Side-chain swaps in an antibody Fv against ribosomal protein bL25

The starting design is an antibody Fv modelled against large ribosomal subunit protein bL25 (rplY) from Marinomonas sp. Its heavy chain sits mainly on a target loop, while its light chain covers the neighboring strands and a short helix. Every gain, loss and lack of change described here, like every structure, is computed rather than measured.

Target: MSLSINAVARTQEGKGASRRLRNEGLVPAVIYGGETAPVSISFKDNELLKAVGTPGFLTGLVEVTVEGKTEQVLVKALQRHPSTGAVMHMDLQRAQADKAITTRVPLSFINAAQSEGVSKQGGRLTVESKLAEVRCLPANLPEVLTVDVIKGQLDQIFHLSDVILPEGVELVSLLKGEDHDQPIARIGKSKR

Starting design: VH: QVQLVQSGAEVKKPGASVKLSCKASGYTFTKYYINWVRQAPGKGLEWIARINPNSGKTYYNEKFKGRATLTADKSTSTAYMQLSSLRSEDTAVYFCARDTYYYDLSGYDEYFDYWGQGTTVTVSS VL: DIVMTQSPSSLSASVGDRVTITCKASQDISSYVAWYQQKPGKAPKALIYAASSLQSGVPDRFTGSGSGTDFTLTISSLQPEDFADYFCQQSYDTPYTFGGGTKVEIK

This is the structural model for those sequences.
């Protein structure tokens, strides 16, 4: 199910204009990338707040409709007010169906409790990386990547090469060779 | 202070081979990759290959695969590149460069922070 | 191979001018971009890494920006020592590739 949100084009830009938009309950944003010029837009604050709270909005593809025209985008940057946490600005990158994209995808570690390292050897899974950077076409972007640690032993280290990859998905670090197979988790001795 | 000092200029005939050296000092040689990049007269930069001096593992640009051979000598902190079957279009300045990659670095920090002075290779009949 | 398209190929500017050089990658390469300065007969010198991080010892008049496919190098106030060739480089995937270069000349 694709995530979607409506936006309004804006002509006013800059720090003063952005402050006035936020005072009117609007959040400024920019859509950039691809072969077209950047487009300045705004979101209704209440609609954006709901969308940001929806799983996959900040990590997956989003359909943004501006004046009846829809674009697929990725959230690339999000600025929050330091004291209130309110979204102040968003940067969105266009995703073209025939062009590969690079983005970070959550890792899900499964079956740790059933592993010998945890269940029989007194180990505990320590996750060192919660995200992995991927390259894929937009249609192939997964919501999550799975690491199955069922065969994990005490003191075992899991690496990027242990990630289960769907068809059409590559790990960016591994494009540069096996020396870039970074650790992502370990089963270490529990401290009680 | 990090230094990469390269061997002197070479003049070769087509079909010959050349072996260039790059001696590193001022850092732990085995903790950084060494890359080789060339620049033909009046042209841009072209990446040739990379070596991990600790493991000896190499990665080659397909264009040079089968002609370029990278080695490293840990005891002398020296990297070598041999290029065989030389042609006139191989006439260039050849640089060695230290790659900032470190096993625990993020991916974004990878770039060439120190370069050797270059070795001119001229291939003429 | 990832193509780095750099523009302009040359420009003329006066001391004190703001200069902007661009690179466009043939695919999304996130922030895996470095910028180098090269003077005649010399090796390249690193200026910017990770698209926007300033190399140690480089003046802060040099700034880099961009992510994805579009990257810029900006010199905020050109100095006499800045007349050189400039290259972008991607480190996203092998073979590592460079932009075609930009020659910055004084008027």
């Amino acid at each position: 199910m694709s995530l979607s949100i409506n936006a309004v084009a804006r002509t006013q830009e800059g720090k003063g204009a952005s402050r006035r938009l936020r005072n009117e309950g609007l959040v400024p944003a920019v859509i950039y990338g691809g072969e077209t010029a950047p487009v300045s837009i705004s979101f209704k604050d209440n609609e954006l707040l709901k969308a940001v709270g929806t799983p996959g909005f900040l990590t997956g593809l989003v359909e943004v409709t501006v004046e009846g025209k829809t674009e697929q985008v990725l959230v690339k940057a999000l600025q929050r007010h330091p004291s209130t946490g309110a979204v102040m600005h968003m940067d969105l990158q266009r995703a073209q169906a025939d062009k590969a994209i690079t983005t970070r995808v959550p890792l899900s570690f499964i079956n740790a409790a059933q592993s010998e390292g945890v269940s029989k050897q007194g180990g505990r899974l320590t996750v060192e990386s919660k995200l992995a950077e991927v390259r894929c076409l937009p249609a192939n972007l997964p919501e999550v990547l799975t690491v199955d640690v069922i065969k994990g032993q005490l003191d075992q280290i899991f690496h990027l090469s242990d990630v289960i990859l769907p068809e059409g998905v590559e790990l960016v670090s591994l494009l540069k060779g096996e020396d870039h197979d970074q650790p992502i988790a370990r089963i270490g001795k529990s401290k009680r | 202070q990090v230094q990469l000092v390269q061997s002197g200029a070479e003049v070769k005939k087509p079909g010959a081979s050349v072996k260039l050296s790059c001696k590193a000092s001022g850092y732990t040689f085995t903790k950084y990759y060494i890359n080789w990049v060339r620049q033909a007269p009046g042209k841009g930069l072209e990446w040739i290959a990379r070596i991990n001096p600790n493991s000896g593992k190499t990665y080659y640009n397909e264009k040079f695969k089968g002609r370029a051979t990278l080695t490293a000598d840990k005891s002398t902190s020296t990297a070598y590149m041999q290029l065989s079957s030389l042609r006139s279009e191989d006439t260039a300045v050849y640089f060695c460069a230290r790659d900032t990659y470190y096993y625990d670095l993020s991916g974004y920090d990878e770039y060439f922070d120190y370069w050797g002075q270059g070795t001119t290779v001229t291939v003429s009949s | 191979d990832i193509v780095m398209t750099q523009s302009p190929s040359s420009l003329s500017a006066s001391v004190g001018d703001r200069v902007t050089i661009t690179c466009k990658a043939s695919q999304d390469i996130s922030s895996y971009v470095a910028w180098y300065q090269q003077k005649p007969g010399k090796a390249p010198k690193a200026l910017i890494y990770a698209a926007s991080s300033l190399q140690s010892g480089v003046p802060d008049r040099f700034t880099g920006s961009g992510s994805g496919t579009d990257f810029t190098l900006t010199i905020s106030s050109l100095q006499p020592e800045d007349f050189a060739d400039y290259f972008c480089q991607q480190s996203y995937d092998t073979p590592y590739t460079f932009g075609g270069g930009t020659k910055v000349e004084i008027k």

Numbering is sequential along each chain. Binder residues are labelled heavy or light, and unlabelled residues belong to the target. Heavy Tyr33, Tyr101 and Tyr103 line the loop from Asp179 to Pro183. On the helix, Lys176 pairs with heavy Glu110 and rests against light Tyr96. Light Asp28 and Tyr92 hydrogen-bond to Thr102, and light Asp93 forms a salt bridge with Arg135.

The first mutant, heavy L105S, Y108W and D109S, is predicted to bind more weakly than the start. Heavy Tyr108 gives up its hydrogen bond to Glu133, and the tryptophan lies against Arg104 instead. Heavy position 105 loses a backbone hydrogen bond to Gln182, while 109 has no lasting contact either way. The new packing may not repay the lost polar bonds.

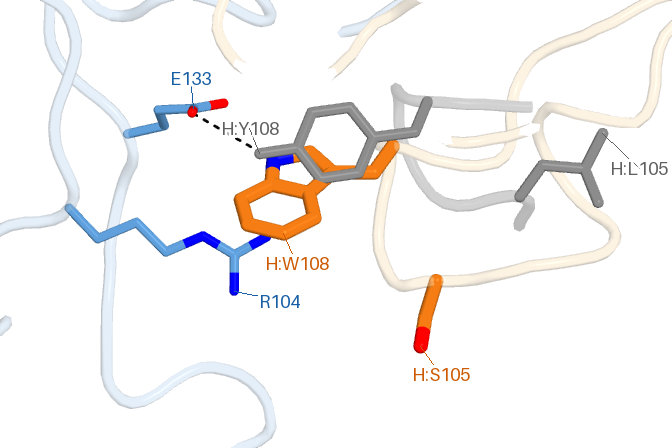
Heavy Y108W and L105S near Arg104 and Glu133, with old side chains gray, new ones orange and target residues blue. The close-ups each come from a single predicted structure, whose polar contacts are dashed; the text goes by what most predictions agree on, which may be fewer bonds.

Heavy K57D and Y103V with light S91W are predicted to diminish binding greatly. The mutant cannot be placed reliably, so only the old contacts offer clues. Heavy Lys57 pairs with Glu178, which aspartate could repel, and valine may not reach Pro183 as heavy Tyr103 does. Light Ser91 bonds to Lys176 through its backbone, where tryptophan may be too bulky.

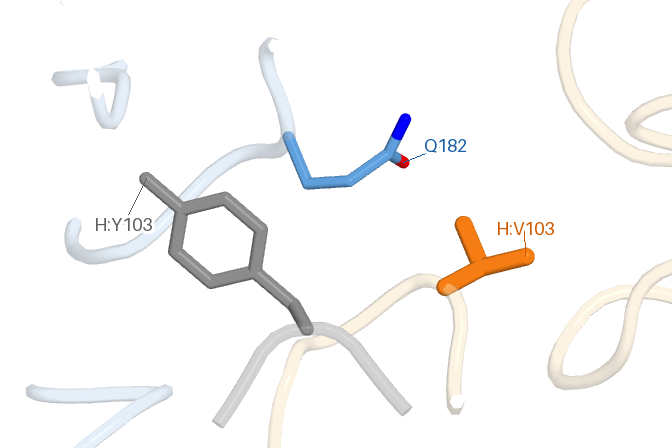
Heavy Y103V near Gln182, with the old binder laid onto the new pose.

With heavy L105S, S106G and G107L, predicted binding is essentially unchanged. The backbone bond from heavy position 105 to Gln182 goes again, and heavy Leu107 only grazes Arg104 and Glu133. New hydrogen bonds elsewhere, including heavy Tyr101 to Gln182, may compensate. The start remains the running best.

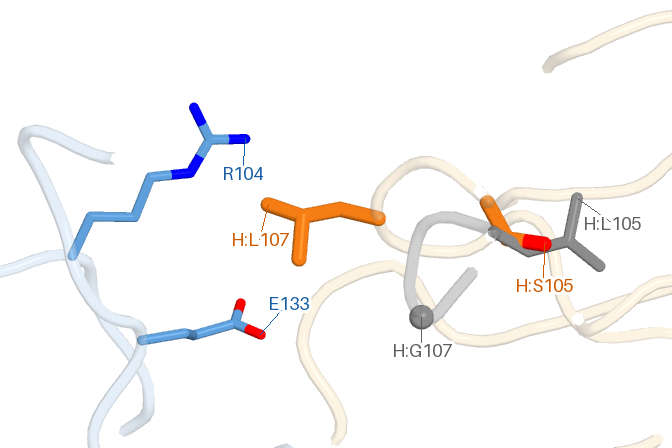
Heavy G107L and L105S with Arg104 and Glu133.

Combining heavy N52P, Y59H and L105Y with light S30H and S91Y is computed to be strongly unfavorable. No dependable pose emerges. Proline cannot supply the hydrogen bond from heavy Asn52 to Asp179, and histidine may not fit where light Ser30 meets Thr102 and Glu133. Light position 91 again receives a large ring, though no swap can be blamed individually.

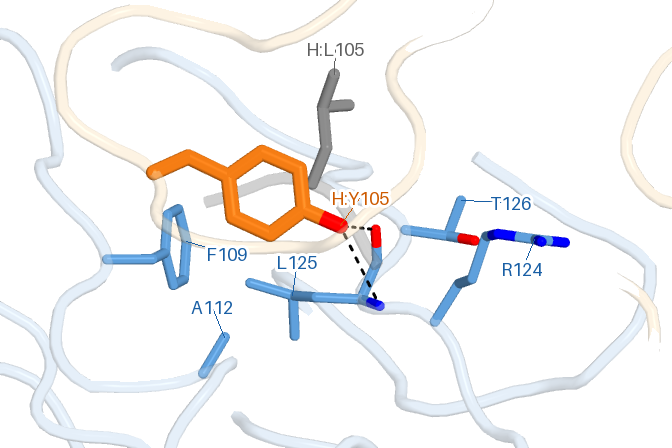
Heavy L105Y near Phe109, Arg124 and Thr126, with the old binder laid onto the new pose.

Heavy Y102T, L105S and D109P with light Q27E and D93E are predicted to boost binding. Light Gln27 only brushes Arg135, whereas glutamate forms a salt bridge with it, and light Glu93 keeps the existing bridge and the packing against Leu175. Extra negative charge beside the arginine plausibly helps. Heavy positions 102 and 109 make no stable contact, although proline might stiffen their loop. Despite losing the bridge from heavy Glu110 to Lys176, this mutant becomes the running best, with all five swaps kept.

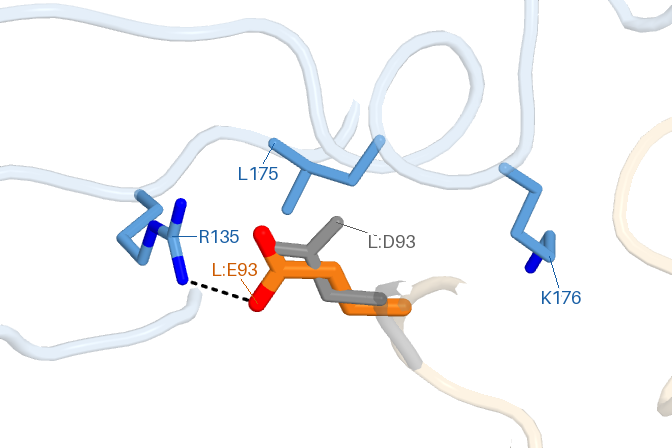
Light D93E with Arg135, Leu175 and Lys176.

On that background, heavy Y101W with light E27Q and Y92W is predicted to bind far more weakly. Its placement is uncertain. In the running best, heavy Tyr101 meets His180 and Gln182, light Glu27 pairs with Arg135, and light Tyr92 hydrogen-bonds to Thr102 while nestling among Arg135, Val172 and Leu175. A larger ring without the hydroxyl may suit that last site poorly.

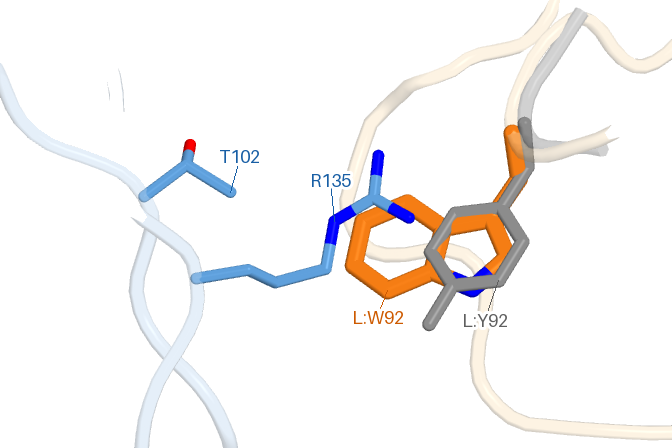
Light Y92W near Thr102 and Arg135, with the old binder laid onto the new pose.

For heavy R50Q, Y59S, Y101L and S106N plus light Y92V, predicted binding is sharply reduced, again without a trustworthy pose. Glutamine lacks the charge that pairs heavy Arg50 with Asp179. Smaller residues also replace the rings lying against Gly177, His180 and the patch around Val172, so several losses probably add up.

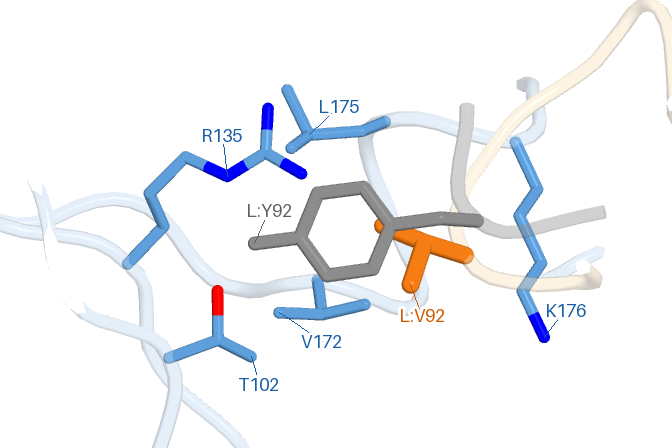
Light Y92V with Thr102, Arg135, Val172 and Leu175.

Heavy Y101W, S106P and Y108F with light E27Q and S31N are computed to be slightly favorable. Heavy Trp101 and Pro106 trade hydrogen bonds to Gln182 for packing against it, and the broad indole also covers His180. Light Gln27 holds Arg135 by a hydrogen bond in place of the salt bridge, and heavy Glu110 regains its bridge to Lys176. Heavy Phe108 and light Asn31 make no lasting contact. All five swaps carry forward. Since heavy Y101W and light E27Q are tolerated here, light Y92W becomes the likelier cause of the earlier drop.

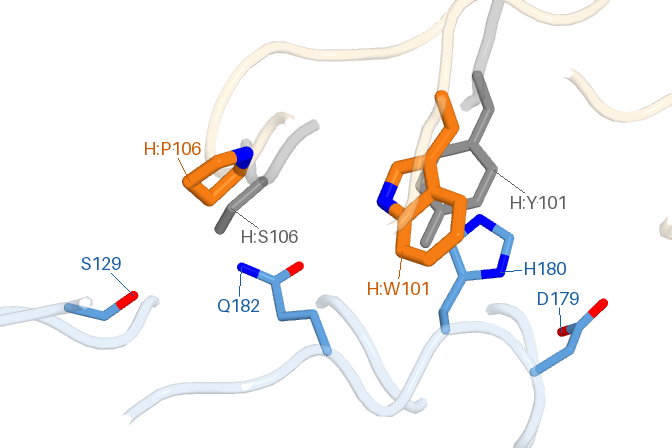
Heavy Y101W and S106P with Ser129, Asp179, His180 and Gln182.

Heavy S55T, D104E and F108Y leave predicted binding about the same. None of these positions engages the target steadily before or after, and the running best stands.

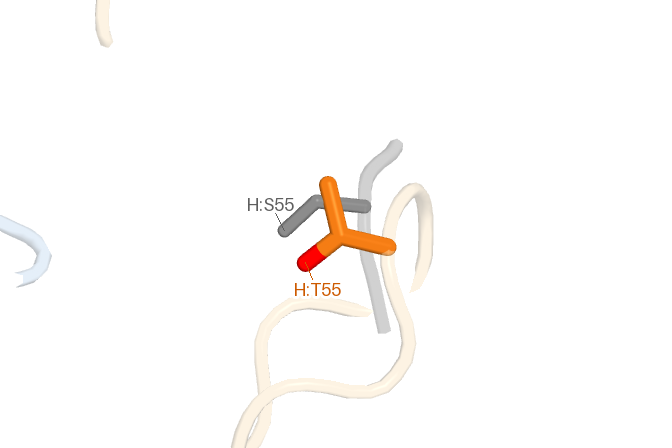
Heavy S55T, with no target residue close enough to draw.

Heavy S55T, D104E, S105P and P106S are predicted to boost binding slightly. Moving the proline back one position gives up its packing against Gln182 and leaves only glancing contacts, from heavy Pro105 to Ser129, Gln182 and Pro183 and from heavy Glu104 to Gln182. These do not explain the gain, though loop shape might. This mutant is the new running best.

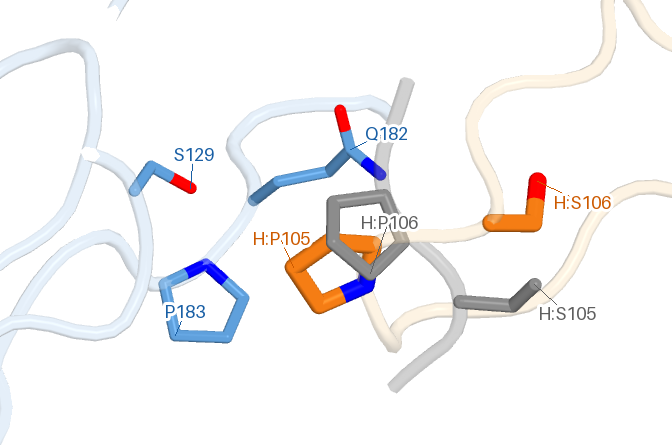
Heavy S105P and P106S with Ser129, Gln182 and Pro183.

Next, heavy I34M, N35H and F108Y are computed to be neutral and are not kept. None touches the target consistently. Elsewhere, heavy Tyr103 gains a hydrogen bond to His159 while heavy Glu110 lets go of Lys176, perhaps an even trade.

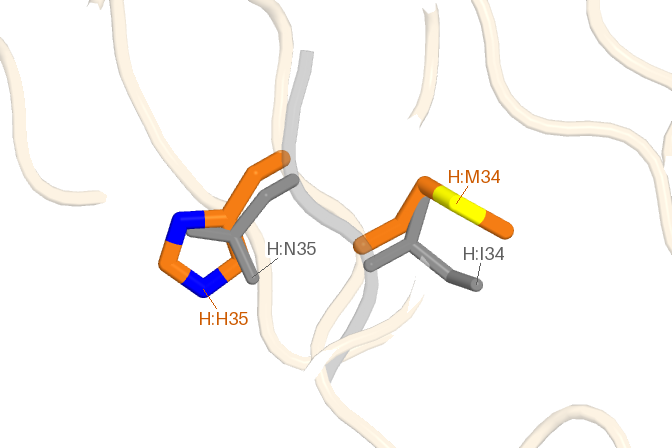
Heavy I34M and N35H, with no target residue within drawing range.

Pairing heavy I34M and N35H with heavy T55S also leaves predicted binding roughly unchanged. The swapped residues again lack steady contacts, and a similar exchange between His159 and Lys176 appears. The running best stays.

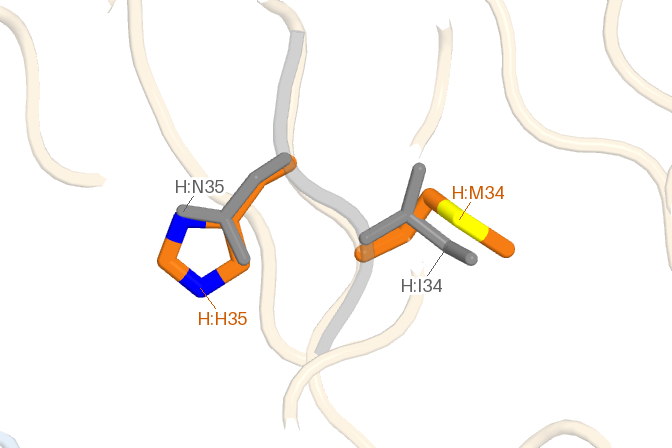
Heavy I34M and N35H in this mutant, with no target residue near enough to show.

With heavy T55S, E104N and F108Y, predicted binding holds level, and the swaps are dropped. Heavy position 104 skims Gln182 as either glutamate or asparagine, suggesting that its charge matters little. The other two positions still have no firm contact.

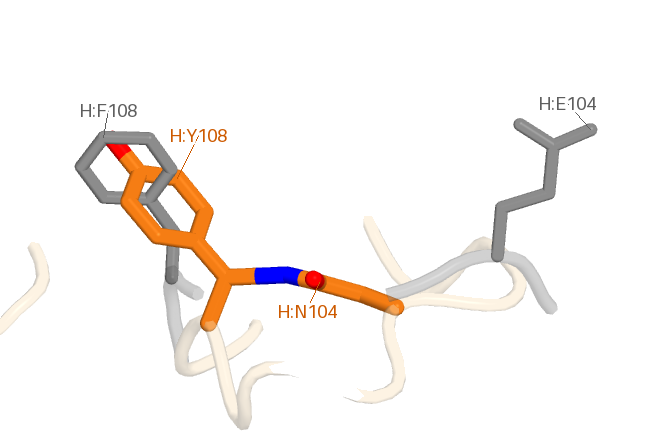
Heavy E104N and F108Y, with the old binder laid onto the new pose and no target residue close enough to draw.

Light Y96A alone is predicted to diminish binding and is not kept. The tyrosine ring lies against Lys176, and alanine loses that contact. Heavy Glu110 also stops packing against Lys176, and heavy Tyr33 loses its hold on Asp179. The ring therefore appears both to support the lysine's long side chain and to steady the heavy-chain contacts.

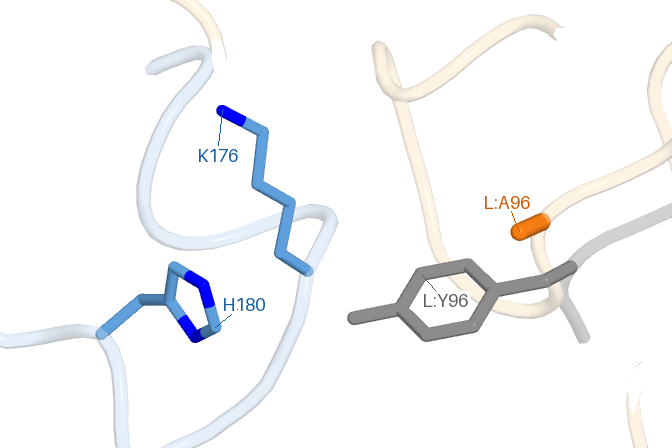
Light Y96A with Lys176 and His180.

The best design overall carries heavy S55T, Y101W, Y102T, D104E, L105P, Y108F and D109P, with light S31N and D93E. It is predicted to bind far more tightly than the start, and its interface is modelled with confidence.

Final design: VH: QVQLVQSGAEVKKPGASVKLSCKASGYTFTKYYINWVRQAPGKGLEWIARINPNTGKTYYNEKFKGRATLTADKSTSTAYMQLSSLRSEDTAVYFCARDTWTYEPSGFPEYFDYWGQGTTVTVSS VL: DIVMTQSPSSLSASVGDRVTITCKASQDISNYVAWYQQKPGKAPKALIYAASSLQSGVPDRFTGSGSGTDFTLTISSLQPEDFADYFCQQSYETPYTFGGGTKVEIK

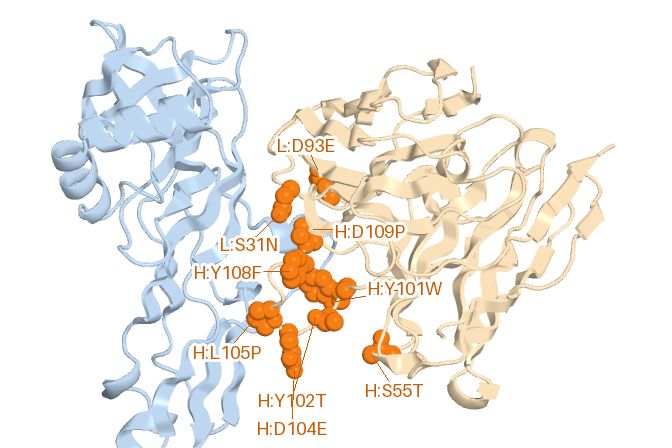
The whole final complex, with the target pale blue, the binder pale orange and side chains that differ from the start as orange spheres.

The predictions favor a binder that surrounds Lys176, with an aromatic ring at light 96, the only position tested alone, and an acid at heavy 110. Along the strands they favor tyrosine at light 92, aspartate at light 28 beside Thr102, and an acid at light 93 facing Arg135, supported by glutamine or glutamate at light 27. On the loop they favor heavy Arg50 and Tyr33 at Asp179, with aromatics at heavy 101 and 103 against His180 and Pro183.

Heavy positions 104 to 109 tolerate more variety, and proline there features in each predicted improvement. The swaps to avoid are shrinking light Tyr96 and, less certainly because they come in combinations, putting a large ring at light 91, replacing light Tyr92, or stripping the heavy chain of the rings and positive charges that face the acidic loop.